# Mutations in a minibinder to a bacterial oxidoreductase

The target was an oxidoreductase from Pseudomonadota, possibly a single domain of it.

Target sequence: MKRIIRVRGGRADVVADDCRLFEAGAPADVDARHIVPVALWRQWRACGGLPPAYAGVWIGAADDFDDVAEALVALPLLAVDFPSFRDGRGYSVAYLLRSRYGYTGELRAVGDVLRDQLFYMHRCGFDAFDVRAGKDIHDALLGLATYTVRYQGAVDDPVPLFRKRSADSSNPDGEH

Starting binder sequence: MTKEERRRELLSDLFEEMLDALNENDIEKMRKFKDDQGEFKKEVEKDEDYRVIFLMMFEDIEEAVENE

Predicted starting complex, target first:
């Protein structure tokens, strides 16, 4: 069973999830577990060909979605694809969906998603993370551990890691 | 390589370096970014794709260096 990280009520947990991206040109039909690409979804809406069941829509780093954003935010699941962990474009997509278009559903980071991105991804509006295959998802969860820290006046404002571990990281040999 | 491709590659490299510095709590690298940020900030503020994440990271870098 595939696992993802999901944040709810300030708590991050590892949960089971069977959803997967549908790629244009795939040999199979769309089903209820597919997250479909925004380019195909746009085309289907225009031509009356929406699949009878699908899990949500994913937005690639180069995709334009402004013309369909109001329809997108009605969906319970949107995903943003990160083709490389170095690619910063998906952060802006998430921020726009939350801030400009008022999206309140699940916003999932998919693709080349690593522990070190999760803190900033969440600050931009992501609340679900499909960590890259072959990585330890429980280790990746530690990148979000700051969400359990509460402080005066900013319960929903996570504390950056540098405030928590500056003394420990400055003396790594001292812990061995 | 086009000017846009080169600029995107430079921004991707900068993003990775800043993210690594923050995650590793590398104060020396963060101070360098703070000292150089005037040059980067002008280019970053023009880039609709990177502006959000870079400004968040610059804010955290400034705070980390000030709290050193």
């Amino acid at each position: 069973m595939k696992r993802i990280i999901r944040v709810r009520g300030g708590r991050a947990d590892v949960v089971a999830d069977d959803c997967r991206l549908f790629e244009a040109g795939a040999p199979a039909d769309v089903d209820a577990r597919h997250i479909v690409p925004v380019a195909l979804w746009r085309q289907w809406r225009a031509c009356g060909g929406l699949p009878p069941a699908y899990a949500g829509v994913w937005i690639g780093a180069a995709d334009d979605f402004d013309d369909v954003a109001e329809a997108l935010v009605a969906l319970p699941l949107l995903a943003v694809d990160f083709p490389s962990f170095r690619d910063g474009r998906g952060y802006s997509v998430a921020y726009l969906l939350r801030s400009r278009y008022g999206y309140t559903g699940e916003l999932r980071a998919v693709g080349d998603v690593l522990r070190d991105q999760l803190f900033y991804m969440h600050r931009c509006g992501f609340d679900a993370f499909d960590v890259r295959a072959g990585k330890d998802i429980h280790d990746a969860l530690l990148g979000l551990a700051t969400y359990t820290v509460r402080y005066q006046g900013a319960v929903d404002d996570p504390v950056p890691l540098f405030r928590k571990r500056s003394a420990d990281s400055s003396n790594p040999d001292g812990e061995h | 390589m086009t000017k846009e491709e080169r600029r995107r590659e430079l921004l991707s490299d900068l993003f990775e370096e800043m993210l690594d510095a923050l995650n590793e709590n590398d104060i020396e690298k963060m101070r360098k970014f703070k000292d150089d940020q005037g040059e980067f900030k002008k280019e970053v503020e023009k880039d609709e794709d990177y502006r959000v994440i870079f400004l968040m990271m610059f804010e955290d870098i400034e705070e980390a260096v000030e709290n050193e």

All structures and binding changes described here were predicted by computation, not observed in experiments.

1. L19I/E24K altered helix 1 of the starting binder, the initial reference for comparison. Leu19 lay against target Asp116 and Tyr120, while Glu24 had no lasting target contact. The mutant was predicted to bind on par with the reference and was not kept. In a shifted pose, Ile19 retained Tyr120 and exchanged Asp116 for target Tyr91, suggesting that either aliphatic side chain could suit this aromatic patch.

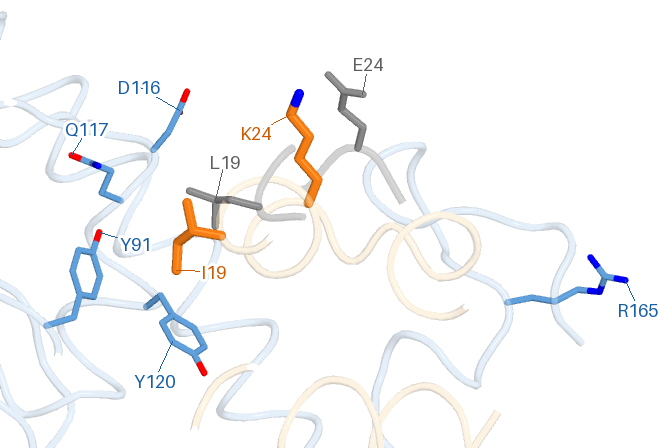
L19I/E24K near target Tyr91, Asp116 and Tyr120, with old side chains gray, new ones orange and target residues blue. In every panel, a dashed line is a polar contact in that particular model; the text follows the consensus of the predictions, so the two can differ.

2. K32E/D49G changed Lys32, which lay off the interface in helix 2, and Asp49 in helix 3, which touched target Arg89 and made a backbone hydrogen bond to Ser92. The pair improved predicted binding and became the reference. Gly49 kept the hydrogen bond, binder Arg8 moved against Arg89, and Glu32 remained out of contact. Removing the side chain at 49 may have let the binder settle more favorably.

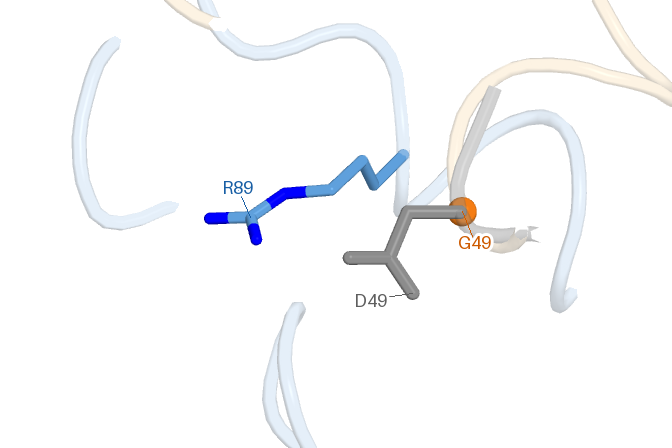
D49G near target Arg89, with the old binder laid onto the new pose.

3. The K46Y/R51L mutant was built by replacing basic residues in helices 2 and 3, neither in steady contact with the target. It was computed to be a much weaker binder and was discarded. The new side chains found no stable partners, and the shifted binder lost hydrogen bonds to target Arg86 and Ser92. The contacts did not reveal why these mutations disturbed the pose.

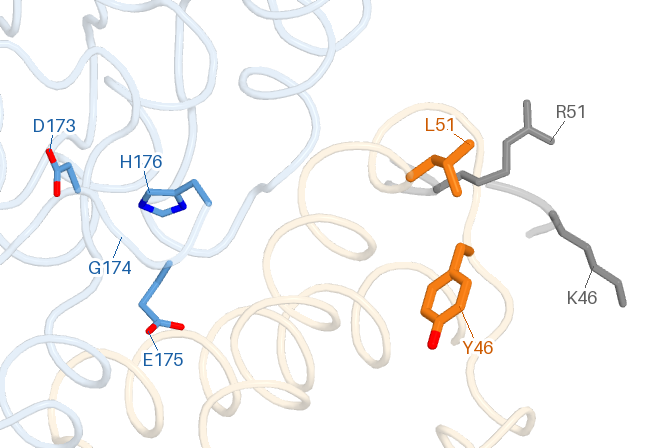
K46Y/R51L with target Asp173, Gly174, Glu175 and His176.

4. R51T/V52T/M56Y fell in helix 3. Arg51 had no regular target partner, Val52 touched target Ser92, Tyr95 and Leu96, and Met56 touched Tyr95, Cys124 and Leu161. Introducing the three brought a large decline in predicted binding, so the reference stood. Thr51 grazed Ser92, Thr52 hydrogen-bonded to it, and Tyr56 met target Tyr120, Arg123 and Cys124. Both leucine contacts disappeared, so polar threonine and rigid tyrosine may have fitted this largely hydrophobic surface poorly.

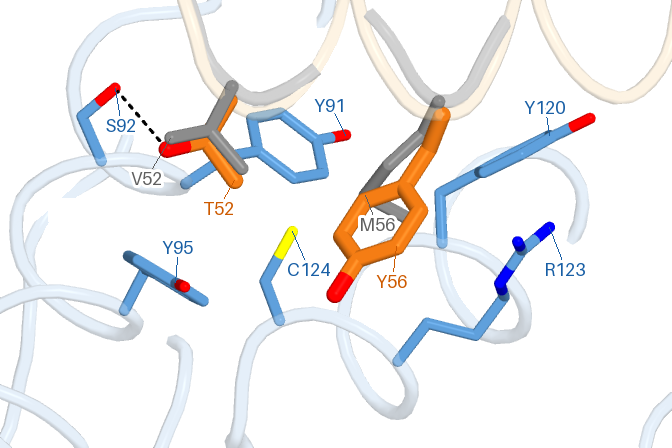
V52T/M56Y near target Ser92, Tyr95, Tyr120 and Cys124, with the old binder laid onto the new pose.

5. S12D/F15V changed helix 1, where Ser12 hydrogen-bonded to the backbone of target Arg86 and Phe15 rested on Arg86, Gly88 and Tyr91. The model rated the mutant a better binder, and it became the reference. Asp12 and Val15 each touched only Arg86, while binder Glu16 and Asn23 gained packing against target Phe85 and Asp116, respectively. The smaller residue at 15 may have allowed the helix to reseat along the target.

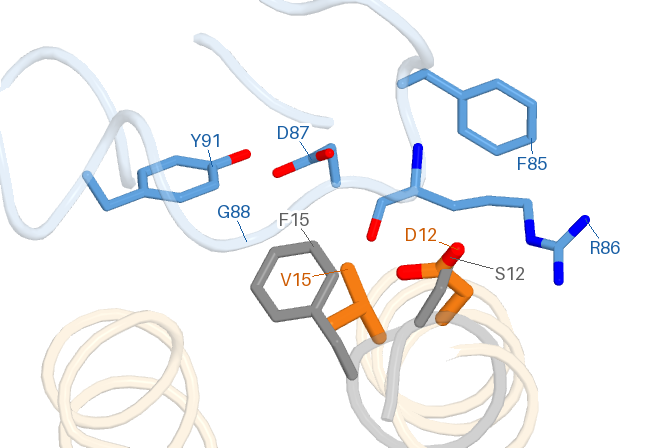
S12D/F15V near target Phe85, Arg86, Gly88 and Tyr91.

6. F33I/D47M/F54M involved residues in helix 2, the following loop and helix 3, none with a persistent target contact. These mutations improved modelled binding and were carried forward. The new residues also stayed off the target, but the pose shifted and binder Leu19 reached target Gln117. Altered packing within the binder was a possible cause, although no single mutation could be credited.

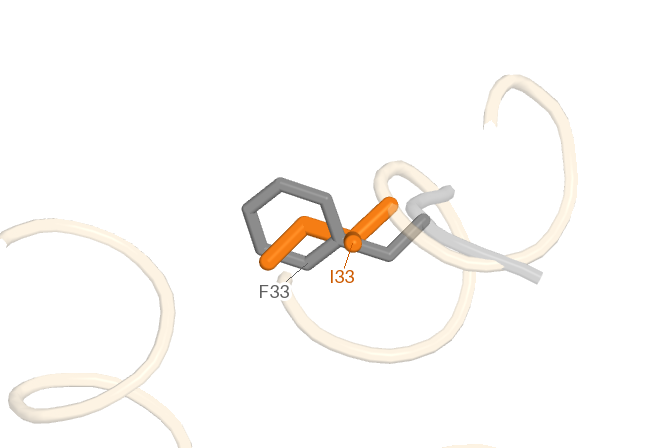
F33I, with no target residue close enough to be drawn.

7. The E43V/E48P mutant replaced Glu43, off the interface in helix 2, and Glu48, which only brushed target Ser92 from the start of helix 3. Its predicted binding was neither stronger nor weaker, and the reference was retained. Pro48 still brushed Ser92, although binder Tyr50 lost contact with target Asp87. Proline is often accommodated in the first turn of a helix, which may explain the tolerance.

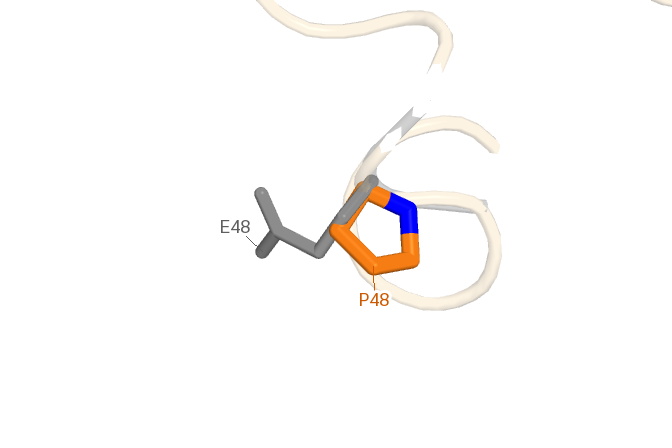
E48P, with no target residue near enough to be shown.

8. E16D/D20Q altered two acids in helix 1. Glu16 lay on target Phe85 and Arg86, and Asp20 sat near the like charge of target Asp116. With these mutations came a decline in predicted binding, and they were dropped. Asp16 kept both partners, and Gln20 made only a glancing contact with Asp116. Any relief of repulsion may have been outweighed by aspartate's shorter reach and lower helix propensity.

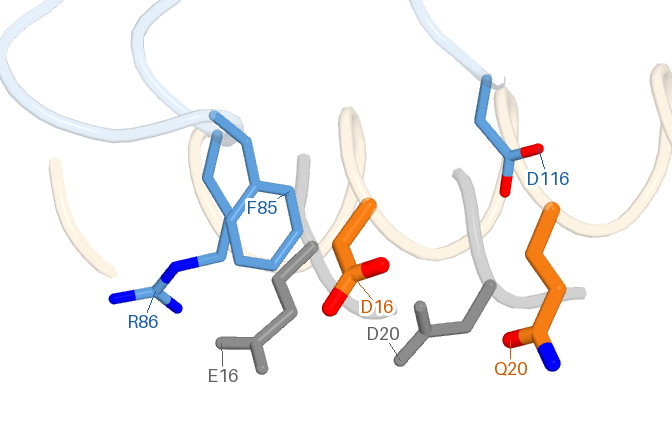
E16D/D20Q near target Phe85, Arg86 and Asp116.

9. D12S/E32K restored two starting residues, replacing Asp12, which touched target Arg86, and Glu32, which lay off the interface. The mutant was expected to bind about as well as the reference, which stayed in place. Ser12 also touched Arg86, and Lys32 had no target partner. This suggested that D49G and F15V had supplied the gains in mutants 2 and 5, although neither was tested alone.

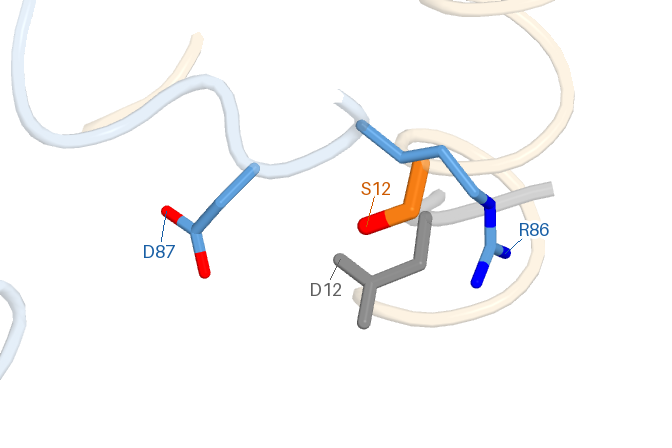
D12S near target Arg86 and Asp87.

10. D36L/F40L/E43V changed three helix 2 residues that made no steady target contact. The set impaired predicted binding and was not adopted. All three positions stayed off the target, and binder Glu16 even gained a salt bridge to target Arg86, so the contacts did not explain the loss. Since E43V had been tolerated in mutant 7, D36L or F40L was the likelier cause.

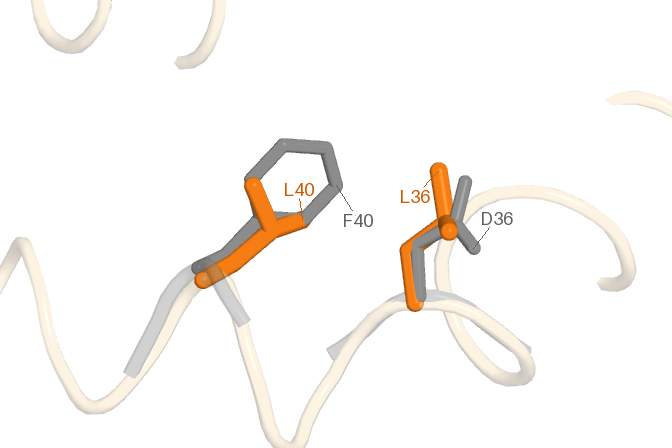
D36L/F40L, with the old binder laid onto the new pose and no target residue close enough to be drawn.

11. The E16Y/Y50H mutant changed Glu16, beside target Phe85 and Arg86, and Tyr50, which spanned target Asp87, Gly88 and Arg89. In the model it was by far the weaker binder, and it was rejected. Tyr16 kept both partners, but His50 reached only Gly88, and binder Val15, Val52 and Ile53 each lost a contact. The smaller ring at 50 probably covered less surface, and losing the acid near Arg86 may have contributed.

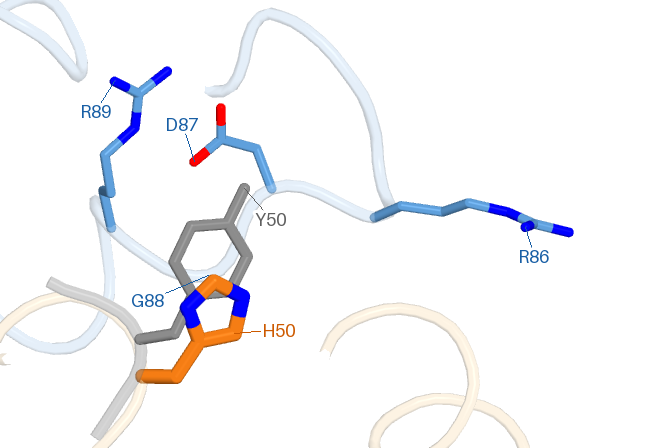
Y50H near target Arg86, Asp87, Gly88 and Arg89.

12. R8L/E48V/E63K replaced Arg8, which formed a salt bridge with target Asp87 despite lying near Arg89, along with Glu48 and Glu63, which lightly touched target Ser92 and Arg163, respectively. Predicted binding fell sharply, and the reference was unchanged. The mutant could not be placed reliably on the target. Losing the salt bridge and setting a lysine near Arg163 were both plausible causes.

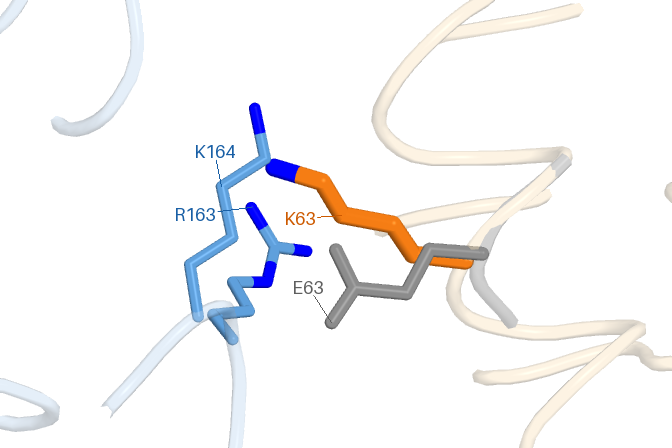
E63K near target Arg163 and Lys164, with the mutant laid onto the earlier design's pose.

13. D12Y/D20N/N23H lay along helix 1. Asp12 touched target Arg86, Asp20 was near target Asp116, and Asn23 both packed against Asp116 and hydrogen-bonded to its backbone. The mutant was predicted to be a far poorer binder and was set aside. Its pose was too uncertain to assign contacts. Histidine may have failed to reproduce the hydrogen bond of Asn23, or tyrosine may have crowded Arg86.

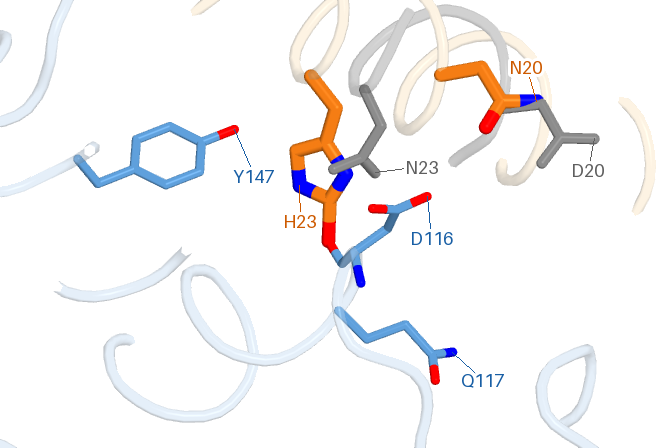
D20N/N23H near target Asp116, Gln117 and Tyr147.

14. D60Y/E63Y changed the far end of helix 3. Asp60 rested on target Tyr120, hydrogen-bonded to it and formed a salt bridge with Arg123, while Glu63 skimmed Arg163. The pair severely impaired computed binding and was discarded. No dependable pose emerged. Tyrosine could not preserve the salt bridge, and removing two acids probably weakened the match to this basic patch.

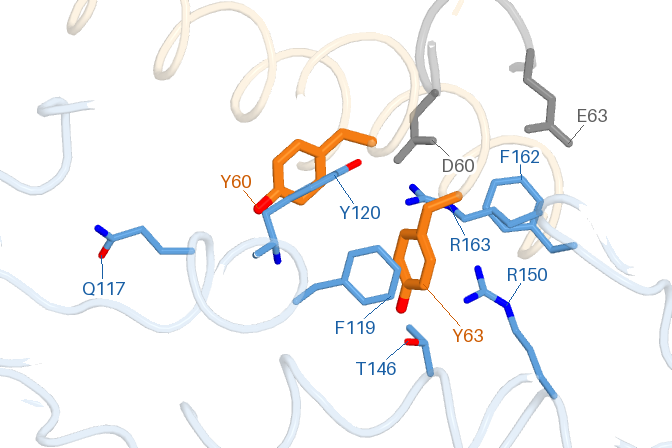
D60Y/E63Y near target Phe119, Tyr120, Phe162 and Arg163, with the mutant laid onto the earlier design's pose.

15. The D13N/D60L/E63Q mutant altered the same two acids, together with Asp13 in helix 1, a salt-bridge partner of target Arg86. It was predicted to bind much more weakly and was not kept. Again the pose was unreliable. Together with mutant 14, this suggested that charge mattered at 60, although Glu63 had changed both times and could share responsibility.

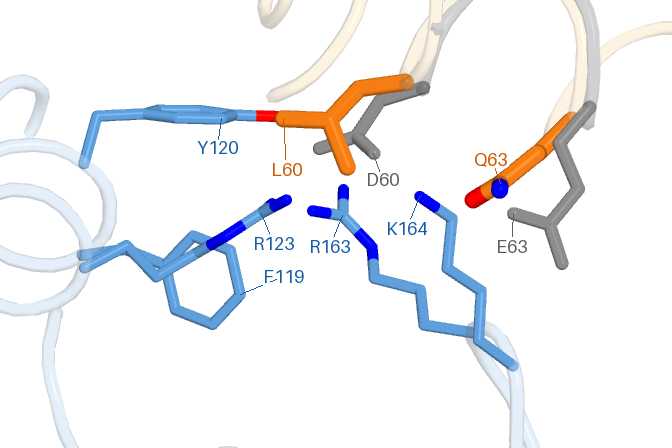
D60L/E63Q near target Tyr120, Arg123 and Arg163, with the mutant laid onto the earlier design's pose.

16. E16W/I53Y replaced Glu16, against target Phe85 and Arg86, and Ile53, against target Gly88, Tyr91 and Tyr120. Introducing the aromatic pair produced a steep decline in predicted binding, and the reference stood. Trp16 additionally reached target Asp116 and Gln117, while Tyr53 hydrogen-bonded to the Gly88 backbone but left Tyr120. Binder Val15, Tyr50 and Val52 each lost a contact, suggesting that the larger rings displaced their neighbors.

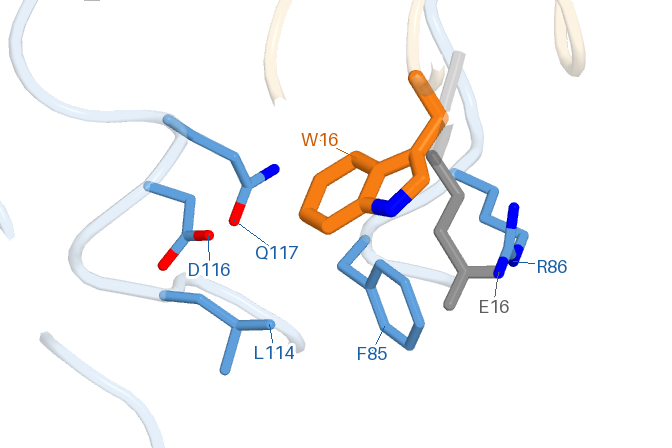
E16W near target Phe85, Arg86, Asp116 and Gln117.

The best design was mutant 6, which carried S12D/F15V/K32E/F33I/D47M/D49G/F54M. It was predicted to bind far better than the starting binder, with a confidently modelled interface.

Final binder sequence: MTKEERRRELLDDLVEEMLDALNENDIEKMREIKDDQGEFKKEVEKMEGYRVIMLMMFEDIEEAVENE

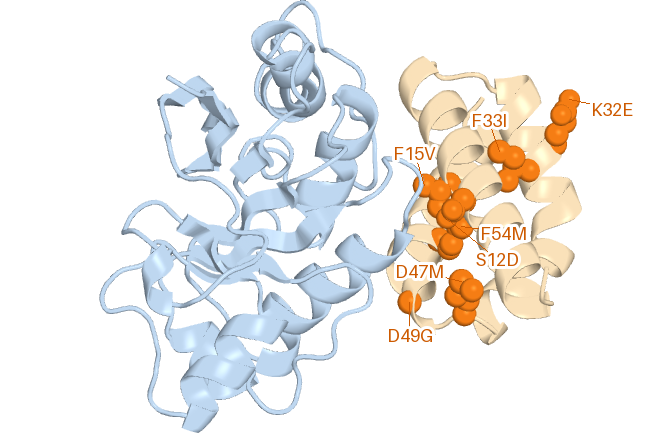
The final complex, with the target pale blue, the binder pale orange and side chains differing from the start shown as orange spheres.

For this target, the predictions favored a hydrophobic center on binder helices 1 and 3. Leu19, Leu22, Ile53, Met56 and Met57 gathered around target Tyr120, while Val52 met Tyr95 and Tyr50 covered Asp87 through Arg89. Aliphatic side chains suited most of these positions, with tyrosine at 50 and small residues, valine and glycine, at 15 and 49.

Around that center, the predictions favored complementary polar groups: acids at binder positions 9 and 13 and glutamate at 16 beside target Arg86, Arg8 opposite Asp87, Asn23 at the Asp116 backbone, and Asp60 between Tyr120 and Arg123. Position 12 accepted serine or aspartate.

The predictions argued against aromatic rings at 16, 53 and 56, removing the acids at 60 and 63, and replacing Arg51, although each was tested only alongside other mutations. Additional contacts did not guarantee better predicted binding, and residues off the interface could move it in either direction.